The target is a sulfur transfer protein from the Terrabacteria group.

Target sequence: MNLIINGEQKIINANSQVANLAIVIKELGFNPKLIVVEFNGLILSPQVWETQEVRDGDILEIVTIVGGGC

Starting antibody Fv, with each chain numbered sequentially: VH: EVQLVESGGALVQPGRSLRLSCAASGFEFIIFAMHWVRQAPGKGLEWVSGIKGVGGDTGYADSVKGRFTISRDNAKNSLYLQVNSLRAEDTALYYCVKPHTVAIINGIIGEEGSYWGQGTLVTVSS VL: DIVMTQFPLSLPVTPGEPASISCRSSQSVLDDEGYILLDWYLQKPGQSPQLLIYLASKRASGVPDRFSGSGSGTDFTLKISRVEAEDVGVYYCMQDLGKVTFGQGTRLEIK

Here is the predicted structure of the unmutated complex.
Amino acid sequence: MNLIINGEQKIINANSQVANLAIVIKELGFNPKLIVVEFNGLILSPQVWETQEVRDGDILEIVTIVGGGC
Amino acid sequence: EVQLVESGGALVQPGRSLRLSCAASGFEFIIFAMHWVRQAPGKGLEWVSGIKGVGGDTGYADSVKGRFTISRDNAKNSLYLQVNSLRAEDTALYYCVKPHTVAIINGIIGEEGSYWGQGTLVTVSS
Amino acid sequence: DIVMTQFPLSLPVTPGEPASISCRSSQSVLDDEGYILLDWYLQKPGQSPQLLIYLASKRASGVPDRFSGSGSGTDFTLKISRVEAEDVGVYYCMQDLGKVTFGQGTRLEIK
């Protein structure tokens, strides 16, 4: 599928059975513990990534956060 | 301009409860973790609790675990600390803290500063 | 928990002279991306703490270049090349890899 990731078009070969946001994040090589994800203009918490379907043309903004604890 | 304004500190007896509040402004509150840090009179800094912006994951110092509860209301840009079963050793100035963070997008590094409020005083005395 | 140990705890300094403060962590403060999550704060008398150094060695905005940080592994140092009267206060090292912990503080005074 074709996605727009941080303003760049990327082709993602997601798992053939289900393409959810958690799978896409893993395929992109991000550390899920260190990122904030905006999906089609909406900041989504990690708890919903496994249930958020990802489709061709979706727009992701992904920021890696260093420091700040917790 | 970033501002953090704490409130809710008081003089209370042991075993009582308080709710501390922090009104935040001047930054995108939902993105950042927030912390409570306390300082007993004449003593050093002690981290109390933290909460992530998205997802709401929380952390607690062992000294307060089970007695204190951190929360946030992202619509109101507000951070809270429910402090229950207060003890004399909880006497301190409680700071609301936005931590320093480094944000990375495609290898490009942005910096967000650390900001501390003026603190709200909790005194626990018999 | 990561224990942060500072020394000295008290540091009287003649104005214009250098100062050095050490901080030791009980374990590594590297995150998964290889960043050293070690900060230095100054609390001036009657004020809230302010950030001086982040990522062990980077000066925060507005911090004079007489302040520098260094170190790796578990051993970190804050240096002031030429102490001024405005530098008095308590210096804290801090790690924020997960739970946040502070050093005990180093009180810098003009003698």
């Amino acid at each position: 599928m074709n996605l727009i990731i941080n303003g760049e078009q990327k082709i993602i070969n997601a798992n053939s059975q289900v393409a959810n946001l958690a799978i896409v994040i893993k395929e992109l090589g991000f550390n899920p513990k260190l990122i904030v994800v905006e999906f089609n203009g909406l900041i989504l918490s990690p708890q919903v990534w496994e249930t958020q379907e990802v489709r061709d043309g979706d727009i992701l903004e992904i920021v890696t956060i260093v420091g700040g604890g917790c | 301009e970033v501002q953090l304004v704490e409130s809710g500190g008081a003089l209370v007896q042991p075993g009582r409860s308080l709710r501390l509040s922090c009104a935040a402004s001047g930054f995108e509150f939902i993105i950042f973790a927030m912390h409570w840090v306390r300082q007993a009179p004449g003593k050093g800094l002690e981290w109390v609790s933290g909460i992530k912006g998205v997802g709401g994951d929380t952390g607690y110092a062992d000294s307060v675990k089970g007695r204190f509860t951190i929360s946030r209301d992202n619509a109101k840009n507000s951070l809270y600390l429910q402090v229950n079963s207060l003890r004399a050793e909880d006497t301190a100035l409680y700071y609301c803290v936005k931590p320093h963070t480094v944000a990375i997008i495609n290898g490009i590094i942005g910096e967000e500063g650390s900001y501390w409020g003026q603190g709200t005083l909790v005194t626990v005395s018999s | 928990d990561i224990v942060m140990t500072q020394f000295p705890l008290s540091l009287p300094v003649t104005p214009g002279e250098p100062a050095s403060i050490s901080c030791r962590s009980s374990q590594s403060v590297l995150d998964d991306e290889g960043y050293i999550l070690l900060d230095w704060y100054l609390q001036k008398p009657g004020q809230s703490p302010q950030l001086l150094i982040y990522l062990a060695s980077k000066r925060a905005s507005g911090v004079p270049d007489r302040f520098s940080g260094s170190g790796s592994g578990t051993d970190f140092t804050l240096k002031i090349s030429r102490v001024e009267a405005e530098d008095v206060g308590v210096y804290y090292c801090m790690q924020d890899l997960g739970k946040v912990t502070f050093g005990q503080g180093t009180r810098l005074e003009i003698k």

Every structure and binding effect described here is computed, and none has been measured.

## Round 1: Heavy-chain Ile30Val

Heavy-chain Ile30 only grazes target Ile43. With Ile30Val under evaluation, the antibody is predicted to bind about as tightly as the template, meaning the best design so far, here the starting one. Valine rests against Ile43, but this exchange of similar hydrophobic side chains seems to matter little and is not kept.

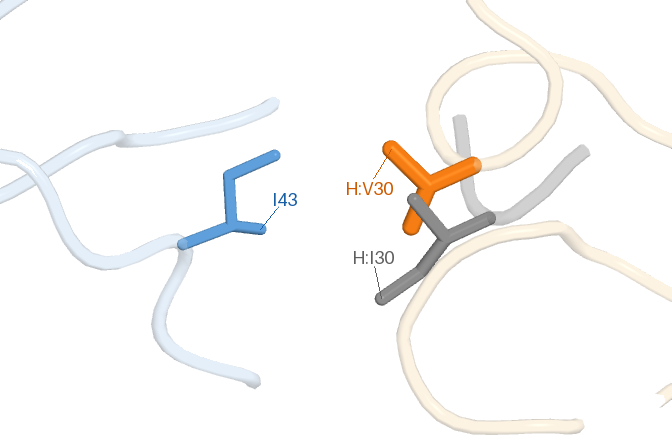
Heavy-chain Ile30Val beside target Ile43, with the old side chain gray, the new one orange and the target blue. Throughout, dashed lines are the polar contacts of just the one model drawn; a bond that most other predictions lack is treated as absent in the text.

## Round 2: Light-chain Asp31Met

Light-chain Asp31 brushes target Val66. The predicted outcome of Asp31Met for target engagement is no real change, so the template stands. Methionine reaches target Leu34, but light-chain Asp96 and Gly98 lose backbone hydrogen bonds to Gly69 and Cys70 in the target's C-terminal tail. Gains and losses may cancel.

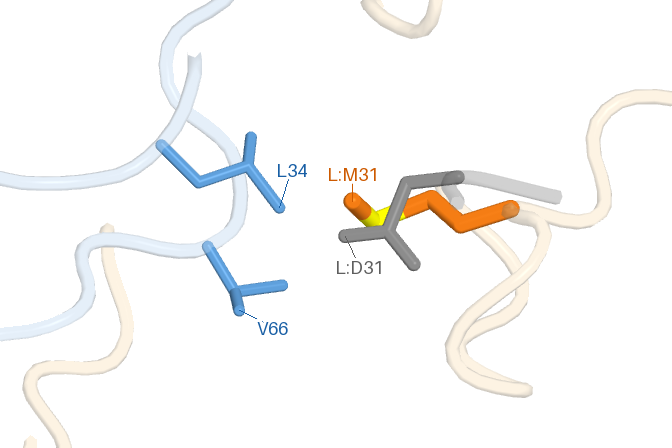
Light-chain Asp31Met with target Leu34 and Val66.

## Round 3: Light-chain Asp96Ser

Light-chain Asp96 lies against target Gly67 and Gly68 and hydrogen-bonds to the backbones of Gly68 and Gly69. Once Asp96Ser is made, the modelled interaction is about as strong as in the template, which stays. Serine gives up the Gly67 contact and the Gly68 bond, yet still touches Gly68 and bonds to Gly69 through its backbone. The carboxylate therefore looks dispensable.

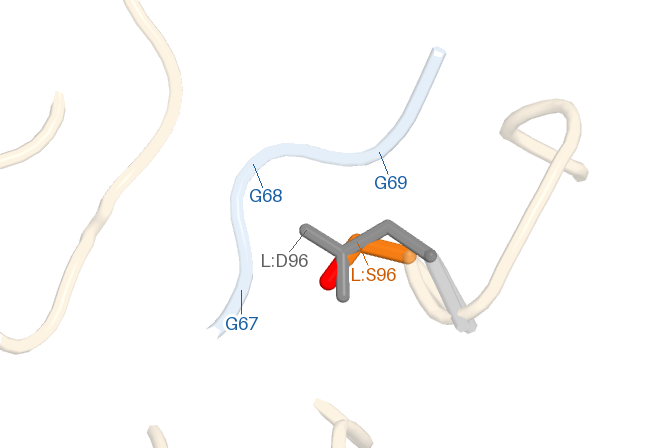
Light-chain Asp96Ser with target Gly67, Gly68 and Gly69.

## Round 4: Heavy-chain Pro99Leu and Ile105Lys

In the CDR-H3 loop, heavy-chain Pro99 touches target Gly68, while Ile105 sits against target Asn6 and Val63. For Pro99Leu with Ile105Lys, the prediction is far better binding, and the pair becomes the template.

Leu99 keeps the Gly68 contact. Lys105 stays against Asn6 and forms a salt bridge with target Glu61, while light-chain Glu33 picks up target Val66. The new charge pair is an attractive explanation, since lysine offers a long hydrocarbon stem with a positive tip. Replacing proline may also relax the loop, however, and neither substitution is tested alone.

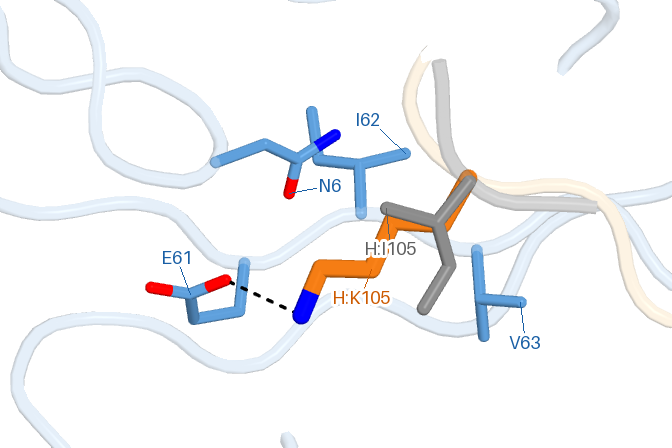
Heavy-chain Ile105Lys with target Asn6, Glu61, Ile62 and Val63.

## Round 5: Heavy-chain Leu99Ala and light-chain Asp31Pro

Heavy-chain Leu99 contacts target Gly68, and light-chain Asp31 skims target Val66. Computationally, the antibody carrying Leu99Ala and Asp31Pro binds far less favorably than the template, so both are dropped.

Alanine still meets Gly68, but proline finds no stable contact. Light-chain Glu33 loses target Val66, and light-chain Asp96 no longer lies against Gly68. A cavity left by leucine, a loop distorted by proline, or both could be responsible.

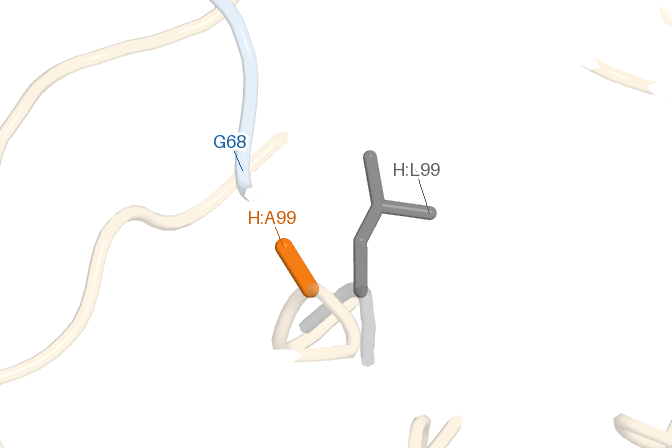
Heavy-chain Leu99Ala with target Gly68.

## Round 6: Heavy-chain Ala33Ser

Heavy-chain Ala33 sits just within reach of target Gly68, Gly69 and Cys70. The expected outcome of Ala33Ser is no real change in binding, and alanine stays. Serine adds a hydrogen bond to the Gly69 backbone, which may only repay the cost of taking its hydroxyl out of water.

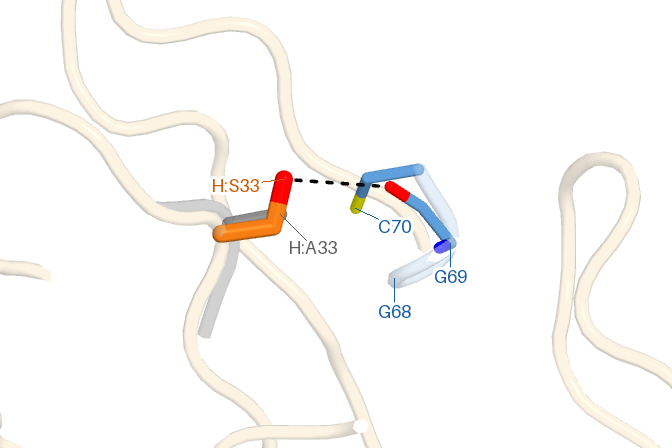
Heavy-chain Ala33Ser with target Gly68, Gly69 and Cys70.

## Round 7: Light-chain Tyr35Pro

Light-chain Tyr35 leans on target Val66. Evaluating Tyr35Pro gives a predicted looser binder than the template, so tyrosine remains. Proline also touches Val66, but light-chain Glu33 loses that residue and light-chain Asp96 loses its backbone bond to target Gly69. Trading a broad aromatic ring for a backbone constraint probably unsettles the neighboring loops.

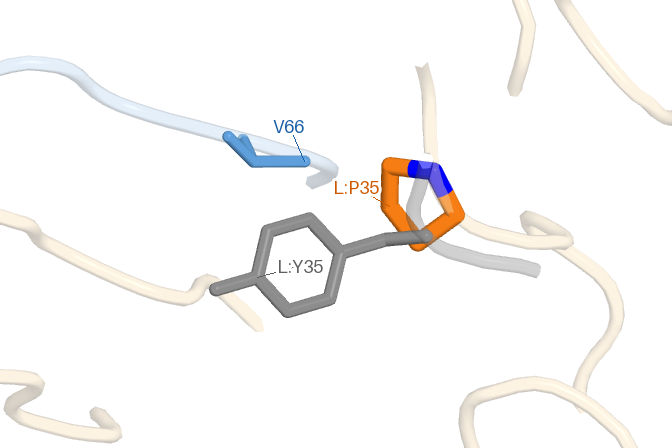
Light-chain Tyr35Pro with target Val66.

## Round 8: Heavy-chain Ile31Val

Heavy-chain Ile31 makes a hydrophobic contact with target Ile65. For modelled engagement of the target, Ile31Val brings essentially no change and is not adopted. Valine keeps the contact, suggesting that isoleucine's extra carbon contributes little.

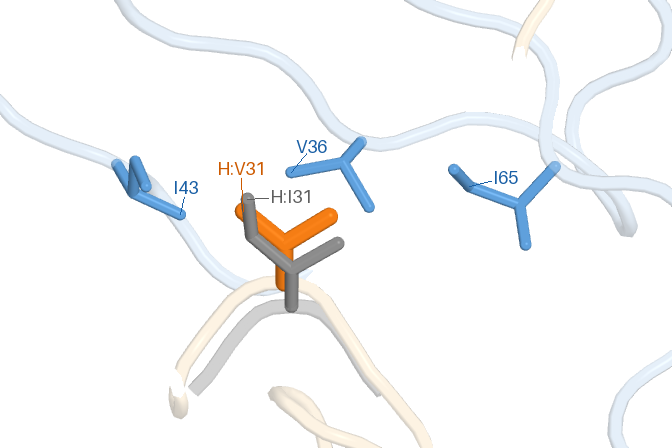
Heavy-chain Ile31Val with target Val36, Ile43 and Ile65.

## Round 9: Heavy-chain Leu99His and Asn106Thr

Heavy-chain Leu99 rests on target Gly68, while heavy-chain Asn106 touches target Asn6 and hydrogen-bonds to its backbone and side chain. Once Leu99His and Asn106Thr are made, the predicted interaction is severely undermined, and the template is retained.

Histidine adds a bond to the Gly68 backbone, but neighboring heavy-chain His100 loses its own. Threonine touches Asn6 without hydrogen bonding. A polar ring at position 99 may disturb the seating of the tail, though the two effects cannot be separated.

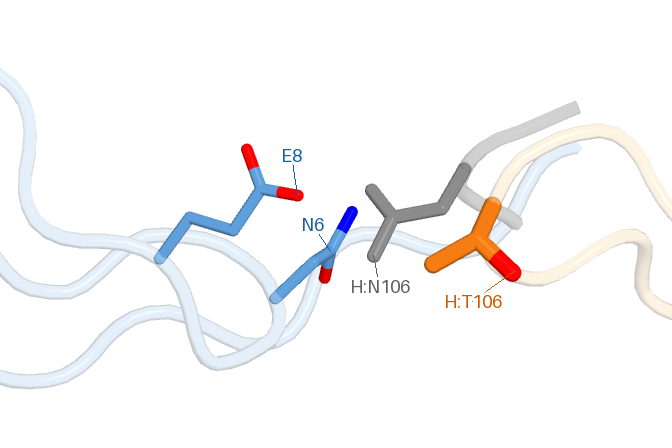
Heavy-chain Asn106Thr with target Asn6 and Glu8.

## Round 10: Light-chain Asp96Thr and Val100Tyr

Light-chain Asp96 holds the target's tail from Gly67 to Gly69, and light-chain Val100 only just reaches Gly69. The computed outcome of Asp96Thr with Val100Tyr is far worse binding, so neither is kept.

Tyrosine lies against Gly69 and bonds to its backbone, but threonine retains only a glancing contact with Gly67. Heavy-chain His35 and Leu99 also lose tail contacts. Since serine is tolerated at position 96, the missing charge is an unlikely sole cause. Threonine's branching or tyrosine's bulk may displace the tail.

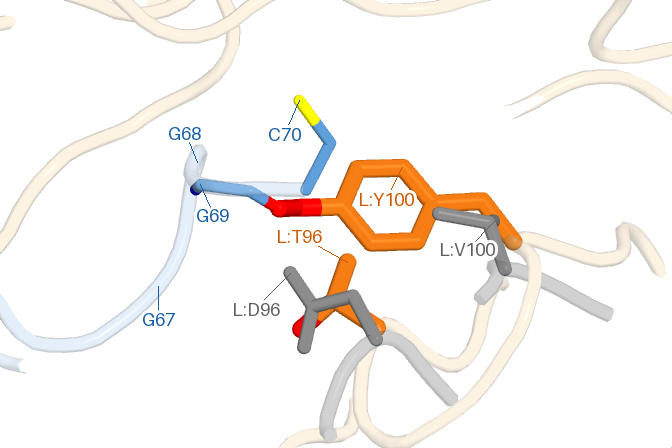
Light-chain Asp96Thr and Val100Tyr with target Gly67 through Cys70.

## Round 11: Heavy-chain Lys52Tyr

Heavy-chain Lys52 contacts the target's last residue, Cys70. In the calculations, the antibody carrying Lys52Tyr binds less favorably than the template and is set aside.

Tyrosine touches target Gly69 and Cys70 and bonds to the Cys70 backbone, but light-chain Asp96 loses part of its hold on the tail. The ring may draw the tail away from the light chain, and lysine's charge may better suit the target's terminal carboxylate.

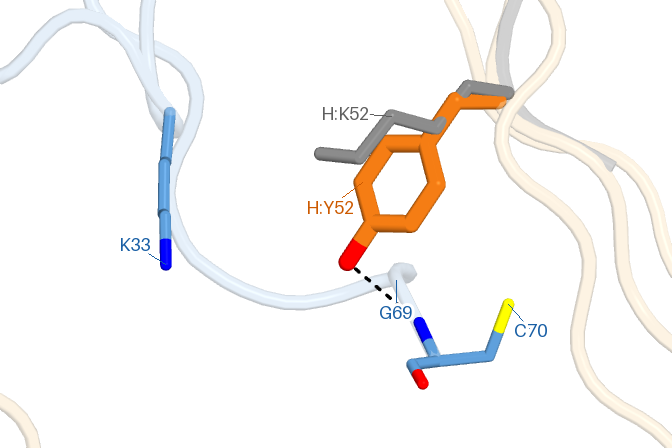
Heavy-chain Lys52Tyr with target Lys33, Gly69 and Cys70.

## Round 12: Heavy-chain Ile30Arg and Val102Glu

In the current template, heavy-chain Ile30 rests against target Ile43, and heavy-chain Val102 pairs backbone to backbone with target Val66. The outcome of Ile30Arg with Val102Glu is a large predicted loss of binding, and both are discarded.

The variant cannot be placed reliably on the target, so no contacts explain the result. Both substitutions put charges near hydrophobic target residues, which could be costly.

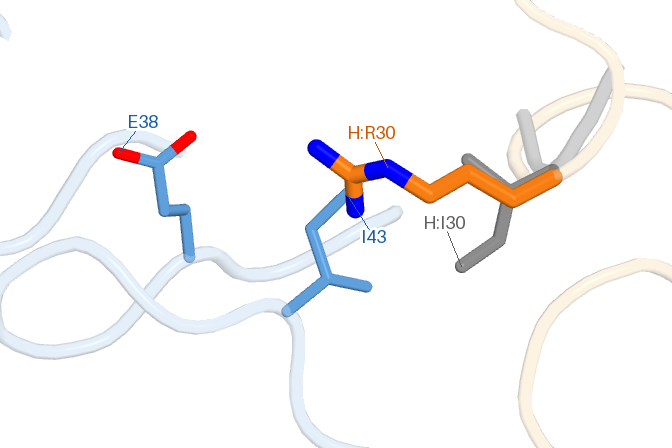
Heavy-chain Ile30Arg, laid onto the earlier design's pose, with target Glu38 and Ile43.

## Round 13: Heavy-chain Gly59Phe

Heavy-chain Gly59 has only marginal contact with target Cys70. With Gly59Phe under evaluation, the binder is expected to be about as tight as the template, which is unchanged. Phenylalanine and heavy-chain Ala33 both settle against Cys70, but covering more of the tail's tip apparently adds little.

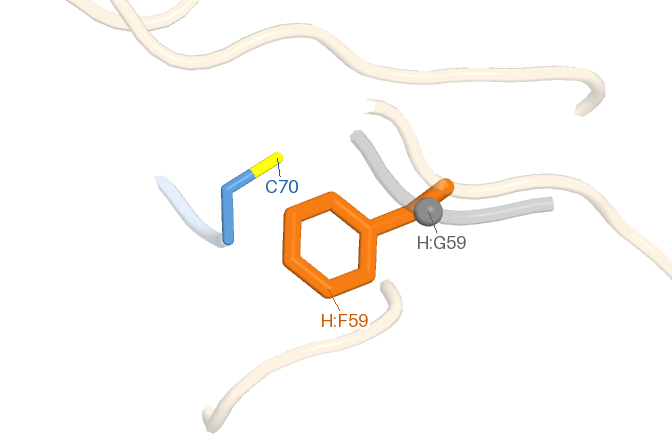
Heavy-chain Gly59Phe with target Cys70.

## Round 14: Heavy-chain Asn106Gly

Heavy-chain Asn106 hydrogen-bonds to the backbone and side chain of target Asn6. The predicted outcome of Asn106Gly for target engagement is an improvement, and it joins the template.

Glycine gives up those bonds and scarcely touches Asn6, while heavy-chain Lys105 now nestles against its salt-bridge partner, target Glu61. Glycine's flexibility may let the loop seat that lysine better. In hindsight, lost Asn6 bonds alone are unlikely to explain round 9.

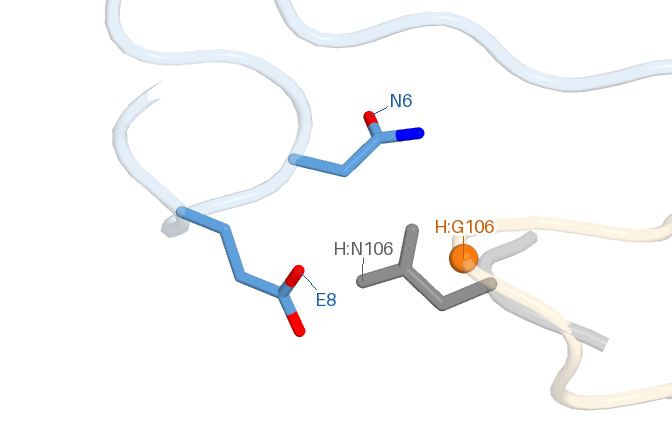
Heavy-chain Asn106Gly with target Asn6 and Glu8.

## Round 15: Heavy-chain Ala103Ile

Heavy-chain Ala103 lightly brushes the target strand at Val63, Thr64 and Ile65. Once Ala103Ile is made, the modelled interaction is strengthened, and this becomes the template.

Isoleucine presses against Ile65, while heavy-chain Ile31 shifts from that residue to target Val36. Position 103 lies between two residues whose backbones bond to the strand, so a larger hydrophobic side chain that favors strand geometry plausibly fills space and supports the pairing.

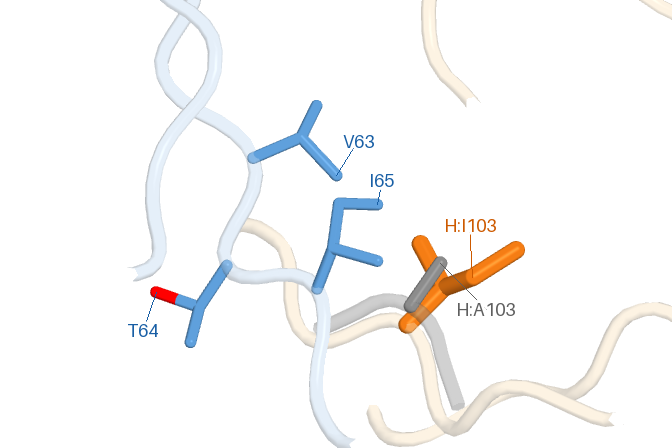
Heavy-chain Ala103Ile with target Val63, Thr64 and Ile65.

## Round 16: Light-chain Glu33Asn

Light-chain Glu33 lies across target Leu34 and Val66. For Glu33Asn, the prediction is no appreciable difference, so glutamate stays. The shorter asparagine keeps Val66 and loses Leu34, suggesting that the latter contact is minor.

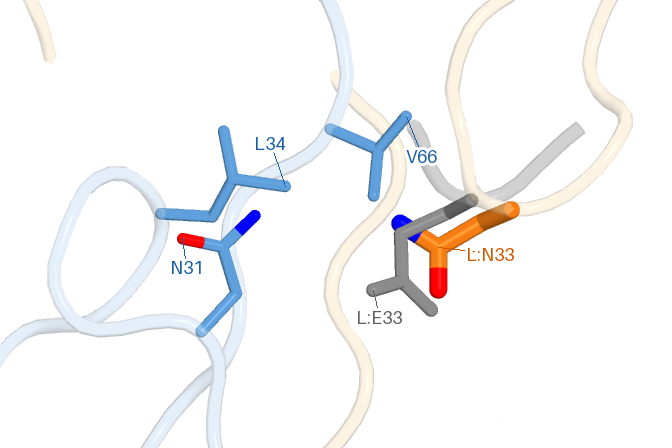
Light-chain Glu33Asn with target Asn31, Leu34 and Val66.

## Round 17: Heavy-chain Thr101Leu and light-chain Tyr35Met

Heavy-chain Thr101 contacts target Ile65, and light-chain Tyr35 contacts target Val66. Computationally, the antibody carrying Thr101Leu and Tyr35Met binds much less favorably than the template, and neither is carried forward.

Leucine touches Ile65 and extends to target Gly67 and Gly68, while methionine keeps Val66. Heavy-chain Ile103, however, loses Ile65. Leucine may crowd out that packing, or flexible methionine may be a poor stand-in for the aromatic ring.

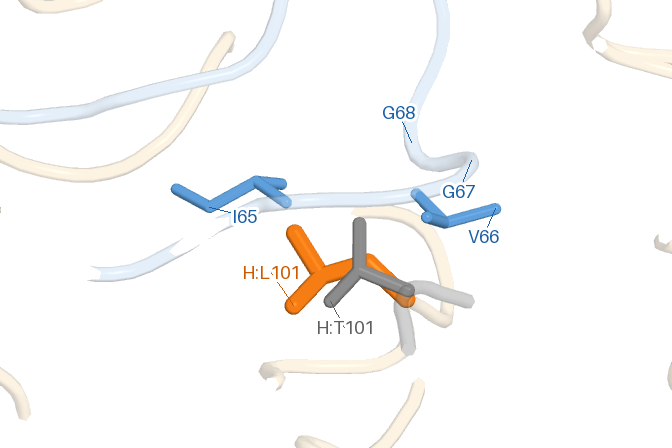
Heavy-chain Thr101Leu with target Ile65 through Gly68.

## Round 18: Heavy-chain Gly50His

Heavy-chain Gly50 makes faint contact with target Cys70. The outcome of Gly50His is a predicted loss of binding, leaving the template in place.

Histidine merely grazes target Gly69. Heavy-chain His35 and light-chain Asp96 lose packing against the tail, and heavy-chain Lys52 loses its bond to the backbone of target Lys33. The ring probably takes up room that the tail needs.

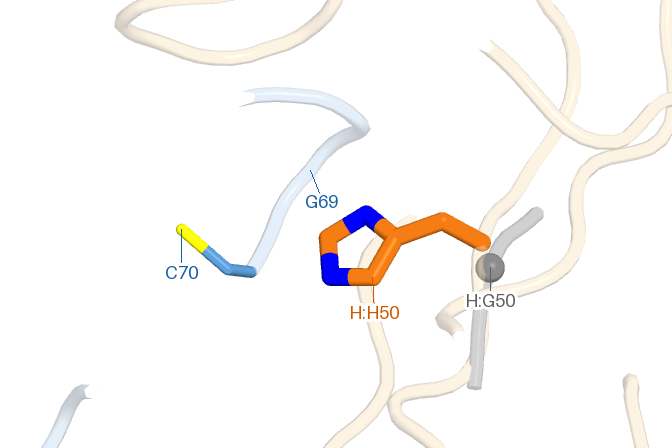
Heavy-chain Gly50His with target Gly69 and Cys70.

## What the predictions favor

The best design carries heavy-chain Pro99Leu, Ala103Ile, Ile105Lys and Asn106Gly, and is predicted to bind far better than the starting antibody.

Final sequence: VH: EVQLVESGGALVQPGRSLRLSCAASGFEFIIFAMHWVRQAPGKGLEWVSGIKGVGGDTGYADSVKGRFTISRDNAKNSLYLQVNSLRAEDTALYYCVKLHTVIIKGGIIGEEGSYWGQGTLVTVSS VL: DIVMTQFPLSLPVTPGEPASISCRSSQSVLDDEGYILLDWYLQKPGQSPQLLIYLASKRASGVPDRFSGSGSGTDFTLKISRVEAEDVGVYYCMQDLGKVTFGQGTRLEIK

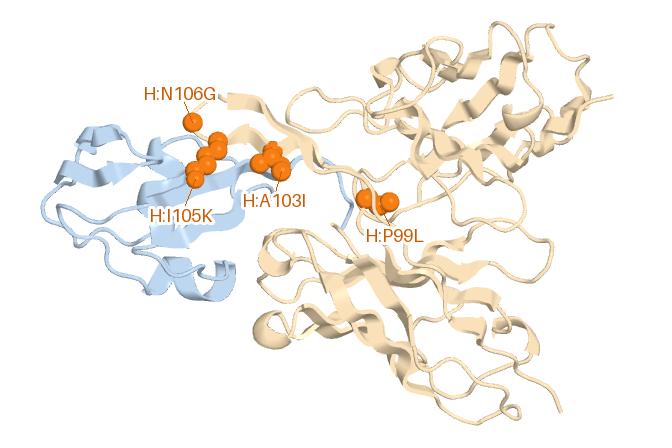
The whole final complex, with the target pale blue, the binder pale orange and side chains that differ from the start as orange spheres.

The predictions favor a binder that follows the backbone of the target's last strand and tail. Heavy-chain Ile104, Val102 and His100 pair with target Thr64, Val66 and Gly68, and light-chain Asp96 and Gly98 continue along Gly69 and Cys70. Heavy-chain His35 also bonds to Gly68.

On the heavy chain, the favored side chains are a branched hydrophobe at 103 against target Ile65, a lysine at 105 facing target Glu61 (tested together with leucine at 99), and a flexible glycine at 106. The models also support keeping heavy-chain Gly50 small, heavy-chain Lys52 in place and light-chain Tyr35 against target Val66.

They disfavor rings at heavy-chain 50 and 52 and proline at light-chain 35. Paired substitutions warn less specifically against charges at heavy-chain 30 and 102, alanine or histidine at heavy-chain 99, and added bulk at heavy-chain 101 or light-chain 100. Extra contacts with the tail do not by themselves improve predicted binding, so the favored approach is to preserve its backbone bonds and refine the fit along the strand.